Researcher: The target is a Fis family transcriptional regulator from Burkholderiaceae.

Target sequence: MLLPLPASSAREVSLANHLTFAACKRDGSAHLVNELIRLVYVTFYVQEAGYGETDLIVYSRAEAALERCLGRAESGGVWQIEPQDAGLFEEILRQADRQLERAPCHRLFEARERVERFARSSRQSPLPSLTPED

Starting minibinder sequence: MNLKEYFKEKNVREILLELLQELIDMAEAAGKKELADAFRSLKEEAETMDKEELVDEIIIMDSWYFYMLVVGKDKATKEDFEEFVKEEKERLKE

Modelled complex:
């Protein structure tokens, strides 16, 4: 499909994304944190396909915040994003909303398939390295 | 650290069970009893799936979740779901 999602569909997806983040700020779950991880990576892949301009450091820091969240969940069973990290996810949510409005549907589906392939691969992260000396 | 540790067998089952519960709630809210029952059956099956089965089911159920948001919860049927699962299983073999 060469057109963006219908407006009603875009609103449903946007609402689901924002509700997921809101829940993860207060009282998340394994499923909701997984959905937030998916949101970050899907948004990055759609941007890589040409739709978006969010600084790569935002995606990298959001990934790091999610890794800390998983560490806390593993040790203490708390699935919560820390308040100081909220701004990173808010920026990614704004980018995702712009993508829902502007990106052709097939780019959204392709990005979701790329996340699936990443999840089944041996790669540790879909994001490029931002440190010069790695 | 790395998010792949998130996919430990224990966490993967928890993710699938919670996702299926959300799918049940969506189907019930839309009056789709047969669809909700299909998800309930999968929740029971998930208790005995191995890791590979769990990962594949999460991929398929996440894809179905997105489909329901796009087409509208009130338009998705059990028959649509069954066909979707069949097509997705074929895609994953590639």
């Amino acid at each position: 499909m060469l057109l963006p999602l219908p407006a009603s569909s875009a609103r449903e997806v946007s609402l689901a994304n924002h509700l997921t983040f809101a829940a993860c700020k207060r009282d998340g779950s394994a499923h909701l944190v997984n959905e937030l991880i998916r949101l970050v990576y899907v948004t990055f892949y759609v941007q890589e396909a040409g739709y978006g301009e969010t600084d790569l450091i935002v995606y990298s820091r959001a990934e790091a915040a999610l890794e800390r969240c998983l560490g806390r969940a593993e040790s203490g069973g708390v699935w919560q994003i820390e308040p100081q990290d909220a701004g990173l996810f808010e920026e990614i949510l704004r980018q995702a909303d712009r993508q829902l409005e502007r990106a052709p549907c097939h780019r959204l589906f392709e990005a979701r398939e790329r996340v699936e392939r990443f999840a089944r691969s041996s790669r540790q992260s879909p994001l490029p390295s931002l440190t010069p000396e790695d | 650290m790395n998010l792949k540790e998130y996919f430990k067998e224990k966490n993967v089952r928890e993710i699938l069970l919670e996702l299926l519960q959300e799918l049940i709630d969506m189907a019930e809210a839309a009056g789709k009893k047969e669809l909700a029952d299909a998800f309930r059956s999968l929740k029971e099956e998930a208790e005995t799936m191995d890791k590979e089965e769990l990962v594949d089911e999460i991929i398929i159920m996440d894809s179905w979740y997105f489909y329901m948001l796009v087409v509208g919860k009130d338009k998705a049927t059990k028959e649509d779901f069954e066909e979707f699962v069949k097509e997705e299983k074929e895609r994953l073999k590639e």

Modeller: All structures and binding changes here are computed predictions, not laboratory measurements.

Researcher: The first trial changes the binder's leucine 19 to phenylalanine, in helix 1. What happens?

Modeller: Predicted binding is much weaker. Leu19 rests against the target's His31, whereas the phenylalanine finds no lasting partner. The binder's Ile15 also loses His31, so the ring seems poorly accommodated in this design.

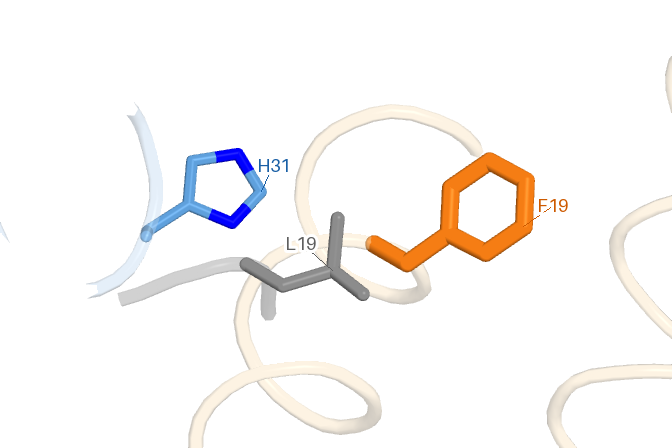
Leucine 19 to phenylalanine near His31, with the old side chain gray, the new one orange and target residues blue. Throughout, dashed lines are the polar contacts of just the one model drawn; some don't hold up in repeat predictions, and the text doesn't count them.

Researcher: What about isoleucine 15 to proline, in the same helix?

Modeller: That gives weaker predicted binding. Ile15 lies against the target's Ala30, His31 and Asn34, and proline keeps only Ala30. It also lacks a backbone hydrogen-bond donor, which may disturb the helix.

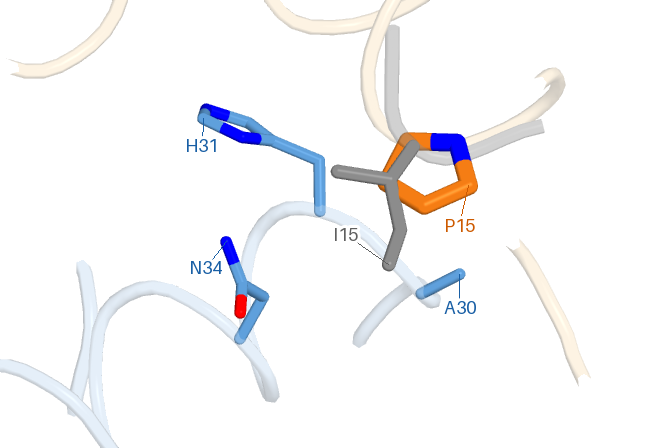
Isoleucine 15 to proline, with the target's Ala30, His31 and Asn34.

Researcher: And aspartate 62 to glutamate, in helix 3?

Modeller: Predicted binding is stronger, and this becomes the incumbent. Both residues form a salt bridge with the target's Arg38 and a backbone hydrogen bond to Arg112, while sitting near the like-charged Glu35. The longer side chain might reach Arg38 more comfortably, but the unchanged contacts don't explain the gain.

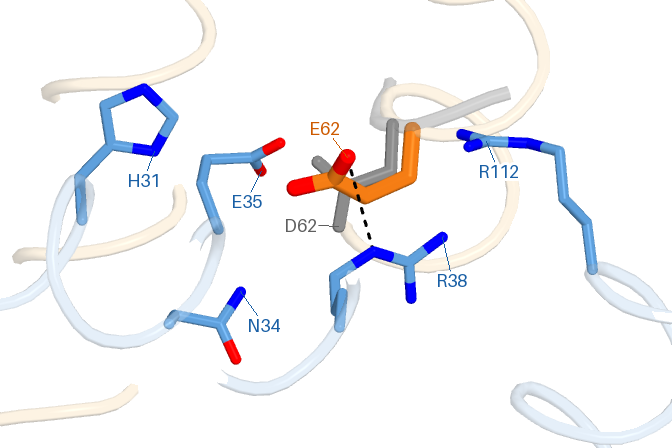
Aspartate 62 to glutamate, with the target's Glu35, Arg38 and Arg112.

Researcher: With Glu62 carried forward, how does valine 70 to isoleucine fare, further along helix 3?

Modeller: It is predicted to bind much more weakly. Valine touches the target's Leu5 and makes a backbone hydrogen bond to Ser9. Isoleucine keeps Leu5 and adds Met1, Cys105 and Phe109, but gives up that bond. Helix 1 also loses contacts with the target's His31, so the added hydrophobic packing may cost fit elsewhere.

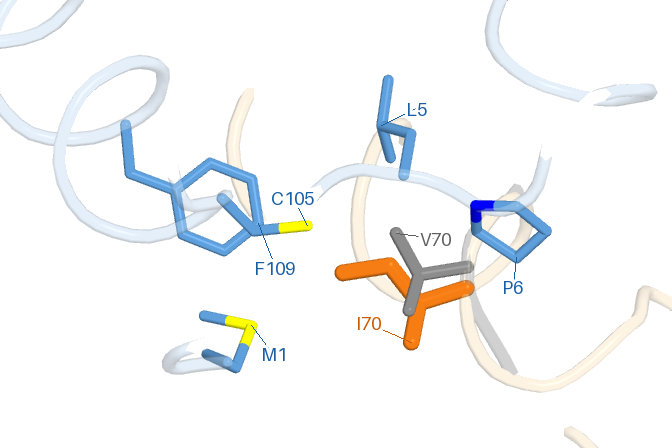
Valine 70 to isoleucine, with the old binder overlaid on the new pose by the target's Met1, Leu5, Cys105 and Phe109.

Researcher: What does isoleucine 15 to methionine do?

Modeller: Predicted binding becomes much weaker. The binder shifts, and methionine lies against the target's Arg38 instead of Ala30, His31 and Asn34. Hydrophobicity alone seems insufficient here, and isoleucine's compact, branched shape probably matters.

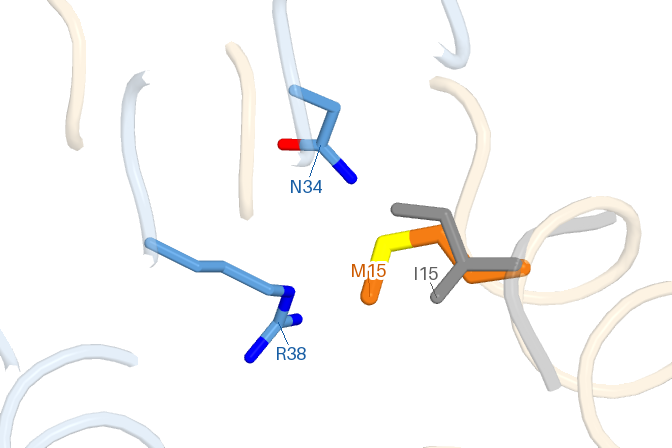
Isoleucine 15 to methionine, with the old binder overlaid on the new pose by the target's Asn34 and Arg38.

Researcher: The next trial pairs tyrosine 6 to aspartate, in the N-terminal loop, with leucine 69 to glycine, in helix 3.

Modeller: Together they make predicted binding much weaker. In the incumbent, Tyr6 touches the target's Asn34 and Leu70, and Leu69 covers its Val13. The variant cannot be placed reliably, so its contacts are unknown. Both substitutions remove nonpolar surface, but their effects can't be separated.

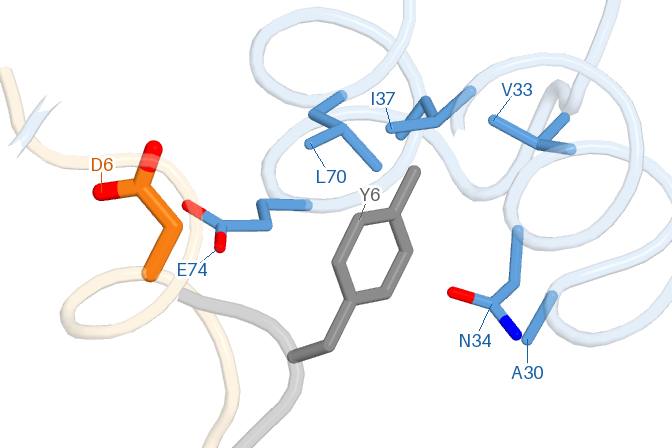
Tyrosine 6 to aspartate, with the variant overlaid on the earlier pose near the target's Asn34 and Leu70.

Researcher: How about leucine 19 to aspartate?

Modeller: Much weaker binding is predicted. Packing against the target's His31 disappears, and the new carboxylate sits near its Glu35 in a shifted pose. Lost packing and charge repulsion could both contribute.

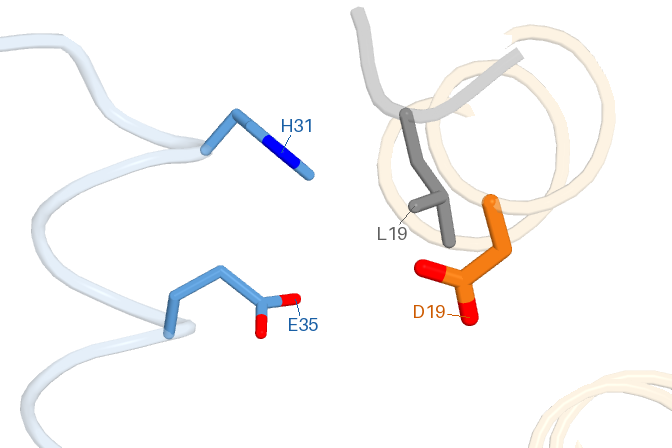
Leucine 19 to aspartate, with the target's His31 and Glu35.

Researcher: And leucine 69 to tyrosine?

Modeller: Predicted binding is far weaker. Tyrosine keeps leucine's contact with the target's Val13, adding Glu12 and a backbone hydrogen bond to Ser9. However, the binder's Phe66 loses Val13 and its Val70 loses the bond to Ser9, suggesting that the ring displaces its neighbours.

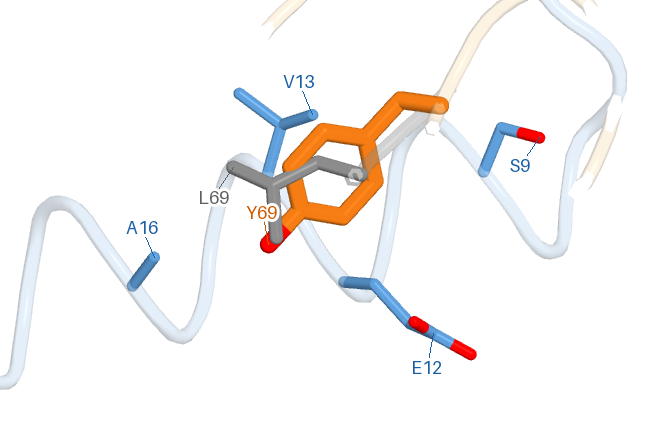
Leucine 69 to tyrosine, with the target's Ser9, Glu12 and Val13.

Researcher: What comes of isoleucine 15 to asparagine?

Modeller: The prediction is for much weaker binding. Asparagine hydrogen-bonds to the target's Asn34, but isoleucine's packing is gone and the binder moves, with its Leu19 coming off the target's His31. The polar contact appears to be a poor replacement for a close nonpolar fit.

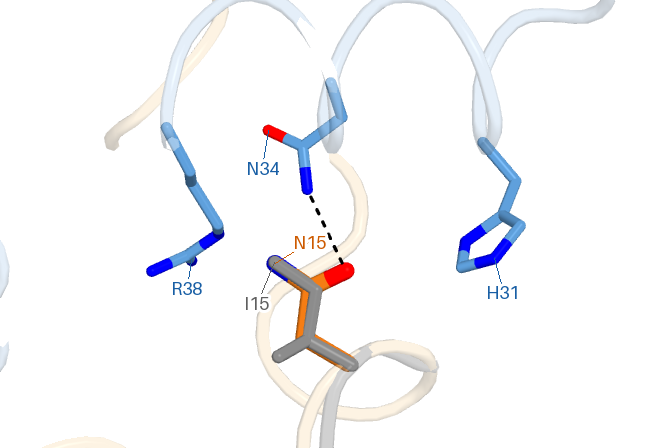
Isoleucine 15 to asparagine, with the old binder overlaid on the new pose by the target's His31 and Asn34.

Researcher: Suppose leucine 19 to methionine is combined with valine 70 to phenylalanine.

Modeller: The pair is predicted to bind much more weakly. Met19 fails to keep leucine's hold on the target's His31. Phe70 spreads across the target's Met1, Leu3, Leu5 and Cys105 but lacks valine's bond to Ser9, and the pose changes. Either substitution could be responsible.

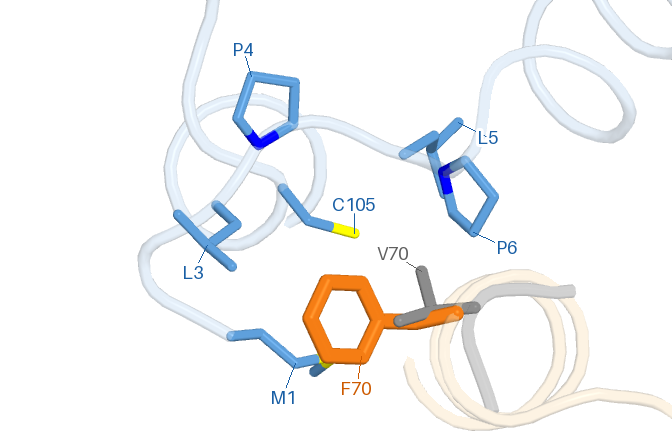
Valine 70 to phenylalanine, with the old binder overlaid on the new pose by the target's Met1, Leu3, Leu5 and Cys105.

Researcher: What about isoleucine 59 to tyrosine with valine 70 to serine, both in helix 3?

Modeller: Predicted binding is weaker. Ile59 lies against the target's Glu116 and Arg120, probably using their nonpolar stems, and tyrosine keeps only Glu116. Ser70 touches the target's Phe109 in place of Leu5 and Ser9. Both positions lose partners, so neither can be singled out.

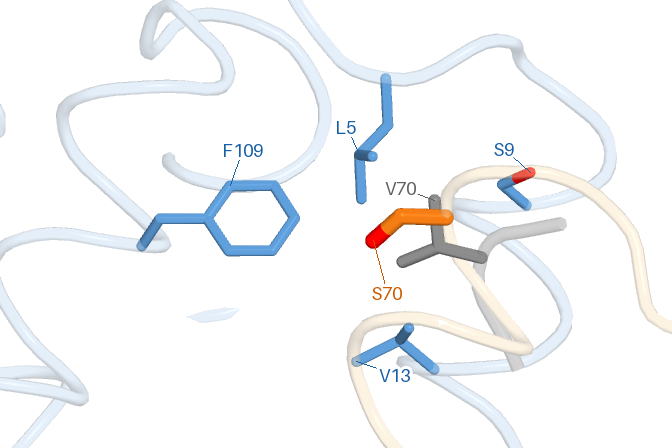
Valine 70 to serine, with the target's Leu5, Ser9 and Phe109.

Researcher: And leucine 69 to threonine?

Modeller: It weakens predicted binding. Threonine still touches the target's Val13 and adds Glu12, so the contacts give no clear reason. A smaller, more polar side chain may simply cover the valine less well.

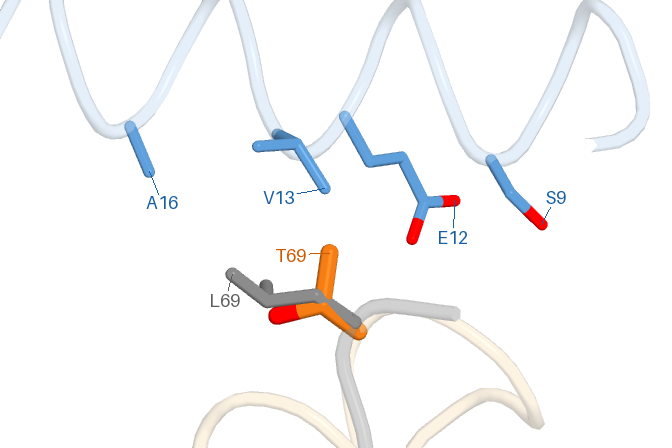
Leucine 69 to threonine, with the target's Glu12 and Val13.

Researcher: How does glutamate 18 to leucine fare, in helix 1?

Modeller: Predicted binding turns much weaker. Glu18 hydrogen-bonds to the target's Ser29 and the backbone of His31. Leucine still leans on His31, but its side chain cannot accept hydrogen bonds, which probably explains the loss.

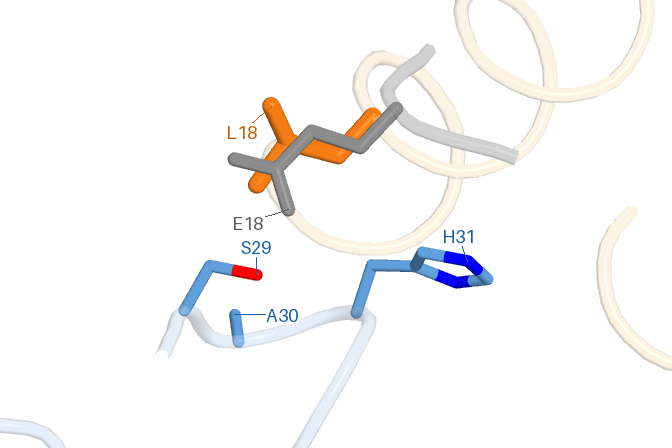
Glutamate 18 to leucine, with the target's Ser29, Ala30 and His31.

Researcher: What happens with isoleucine 15 to arginine?

Modeller: Binding is predicted to be far weaker. In a shifted pose, arginine forms salt bridges with the target's Glu35 and Glu116, though it also approaches the positive Arg38. Like methionine and asparagine, it gives up the packing on Ala30 and His31, and the salt bridges apparently don't compensate.

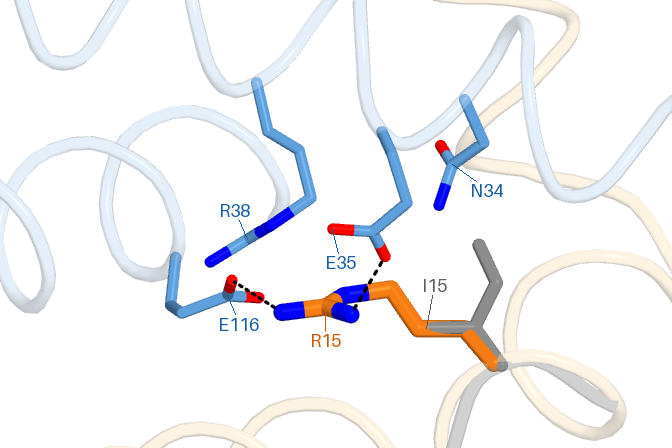
Isoleucine 15 to arginine, with the old binder overlaid on the new pose by the target's Glu35, Arg38 and Glu116.

Researcher: This trial combines methionine 1 to serine, at the N-terminus, with serine 63 to glutamate, in helix 3.

Modeller: Predicted binding is stronger, making this the incumbent. Where Met1 touched the target's Leu70, serine hydrogen-bonds to its Glu67 and the backbone of Gln124. The binder's position 63 trades a hydrogen bond to the target's Glu116 for salt bridges with Arg38 and Arg112, although Glu116 is now a like-charged neighbour. Either substitution, or both, could supply the gain.

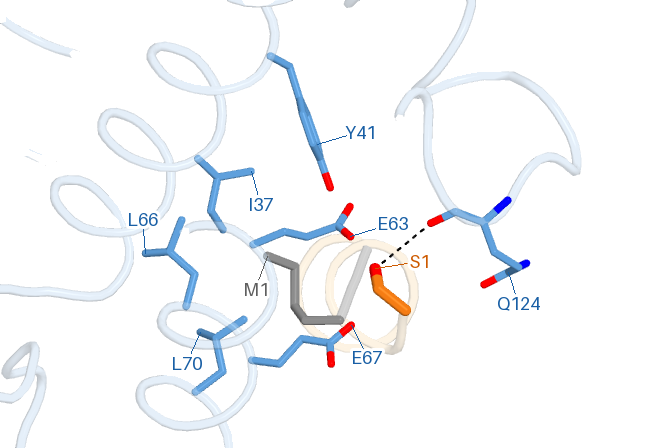
Methionine 1 to serine, with the target's Glu67, Leu70 and Gln124.

Researcher: With Ser1, Glu62 and Glu63 in the binder, what does leucine 19 to phenylalanine do?

Modeller: This time predicted binding is stronger, and Phe19 joins the incumbent. The ring keeps leucine's contact with the target's His31, which it failed to do in the starting design. The intervening substitutions may seat the binder so that the ring fits, though the contacts don't show how. A substitution's value can depend on the rest of the sequence.

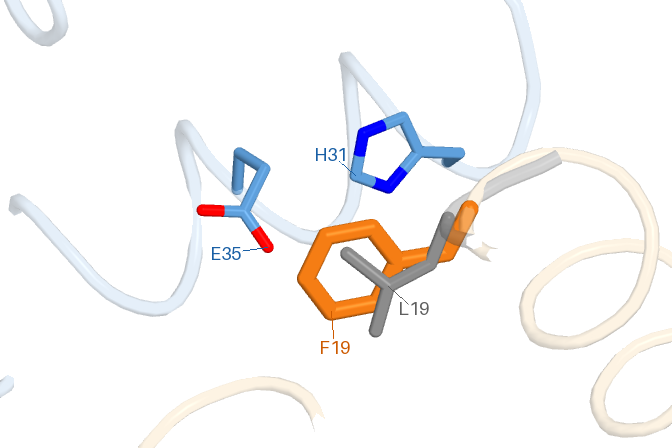
Leucine 19 to phenylalanine, with the target's His31 and Glu35.

Researcher: What about lysine 4 to phenylalanine, in the N-terminal loop?

Modeller: Predicted binding is about the same, so the incumbent stays. Lysine hydrogen-bonds to the target's backbone at Phe118, Ser121 and Arg123. Phenylalanine instead nestles among Ile37, Arg38, Tyr41, Val115, Phe118 and Ala119. That broad packing may offset the lost bonds.

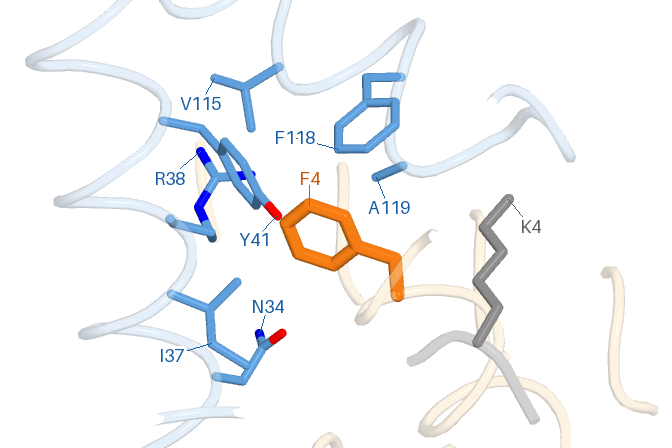
Lysine 4 to phenylalanine, with the old binder overlaid on the new pose by the target's Ile37, Tyr41, Val115 and Phe118.

Researcher: And lysine 4 to leucine?

Modeller: Here predicted binding is much weaker. Leucine touches only the target's Phe118, and the binder shifts. It seems to sacrifice lysine's hydrogen bonds without gaining the aromatic ring's extensive packing.

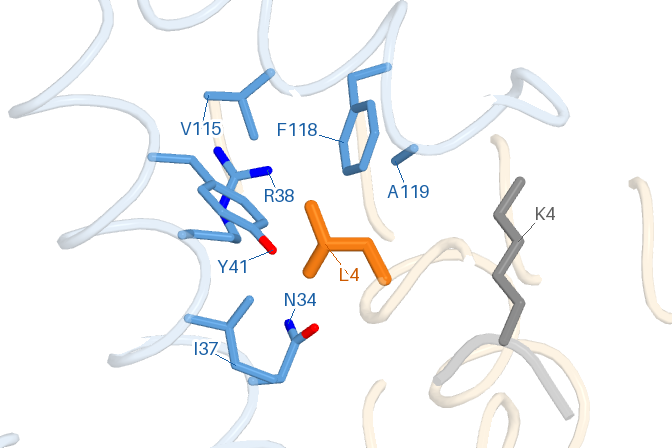
Lysine 4 to leucine, with the old binder overlaid on the new pose by the target's Ile37, Tyr41 and Phe118.

Researcher: How about leucine 3 to isoleucine, in the same loop?

Modeller: Predicted binding is essentially unchanged, and Leu3 is retained. Isoleucine keeps the contact with the target's Leu70 and adds Ile37, suggesting that this hydrophobic patch accepts either shape.

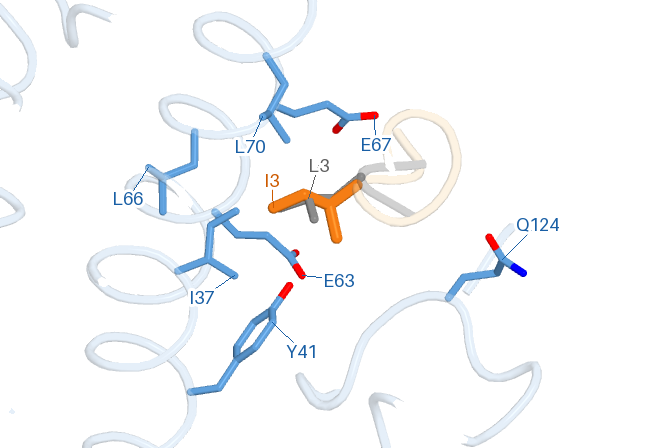
Leucine 3 to isoleucine, with the target's Ile37 and Leu70.

Researcher: Which design is best overall?

Modeller: The one carrying methionine 1 to serine, leucine 19 to phenylalanine, aspartate 62 to glutamate and serine 63 to glutamate. Its interface is modelled confidently, and predicted binding is much stronger than at the start.

Final sequence: SNLKEYFKEKNVREILLEFLQELIDMAEAAGKKELADAFRSLKEEAETMDKEELVDEIIIMEEWYFYMLVVGKDKATKEDFEEFVKEEKERLKE

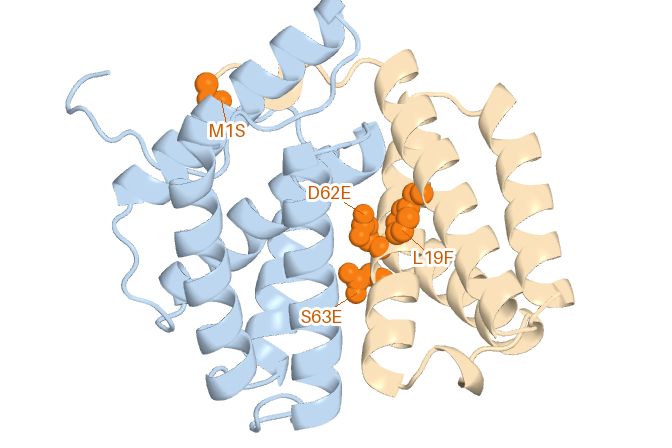
The final complex, with the target pale blue, the binder pale orange and side chains that differ from the start as orange spheres.

Researcher: So what does this target want from a binder?

Modeller: In helix 1, the predictions favor Ile15 against the target's Ala30, His31 and Asn34, with Glu18 hydrogen-bonding to the nearby backbone. Position 19 needs a nonpolar side chain that stays on the target's His31, and phenylalanine is preferred only in the later background.

In helix 3, they favor glutamate at 62 facing the target's Arg38, and glutamate at 63 near its Arg112, the latter tested only alongside Ser1. The binder's Leu69 and Val70 suit the surface around the target's Leu5, Ser9 and Val13. Its Phe66 and Ile59 add packing, though neither is tested alone.

In the N-terminal loop, they favor leucine or isoleucine at 3, and at 4 either lysine for hydrogen bonds or phenylalanine for packing.

They disfavor replacing Ile15, adding bulk at 69 or 70, and placing leucine at 4 or 18, aspartate at 19 or threonine at 69. Extra contacts made by one side chain often fail to strengthen predicted binding when other parts of the binder lose their fit.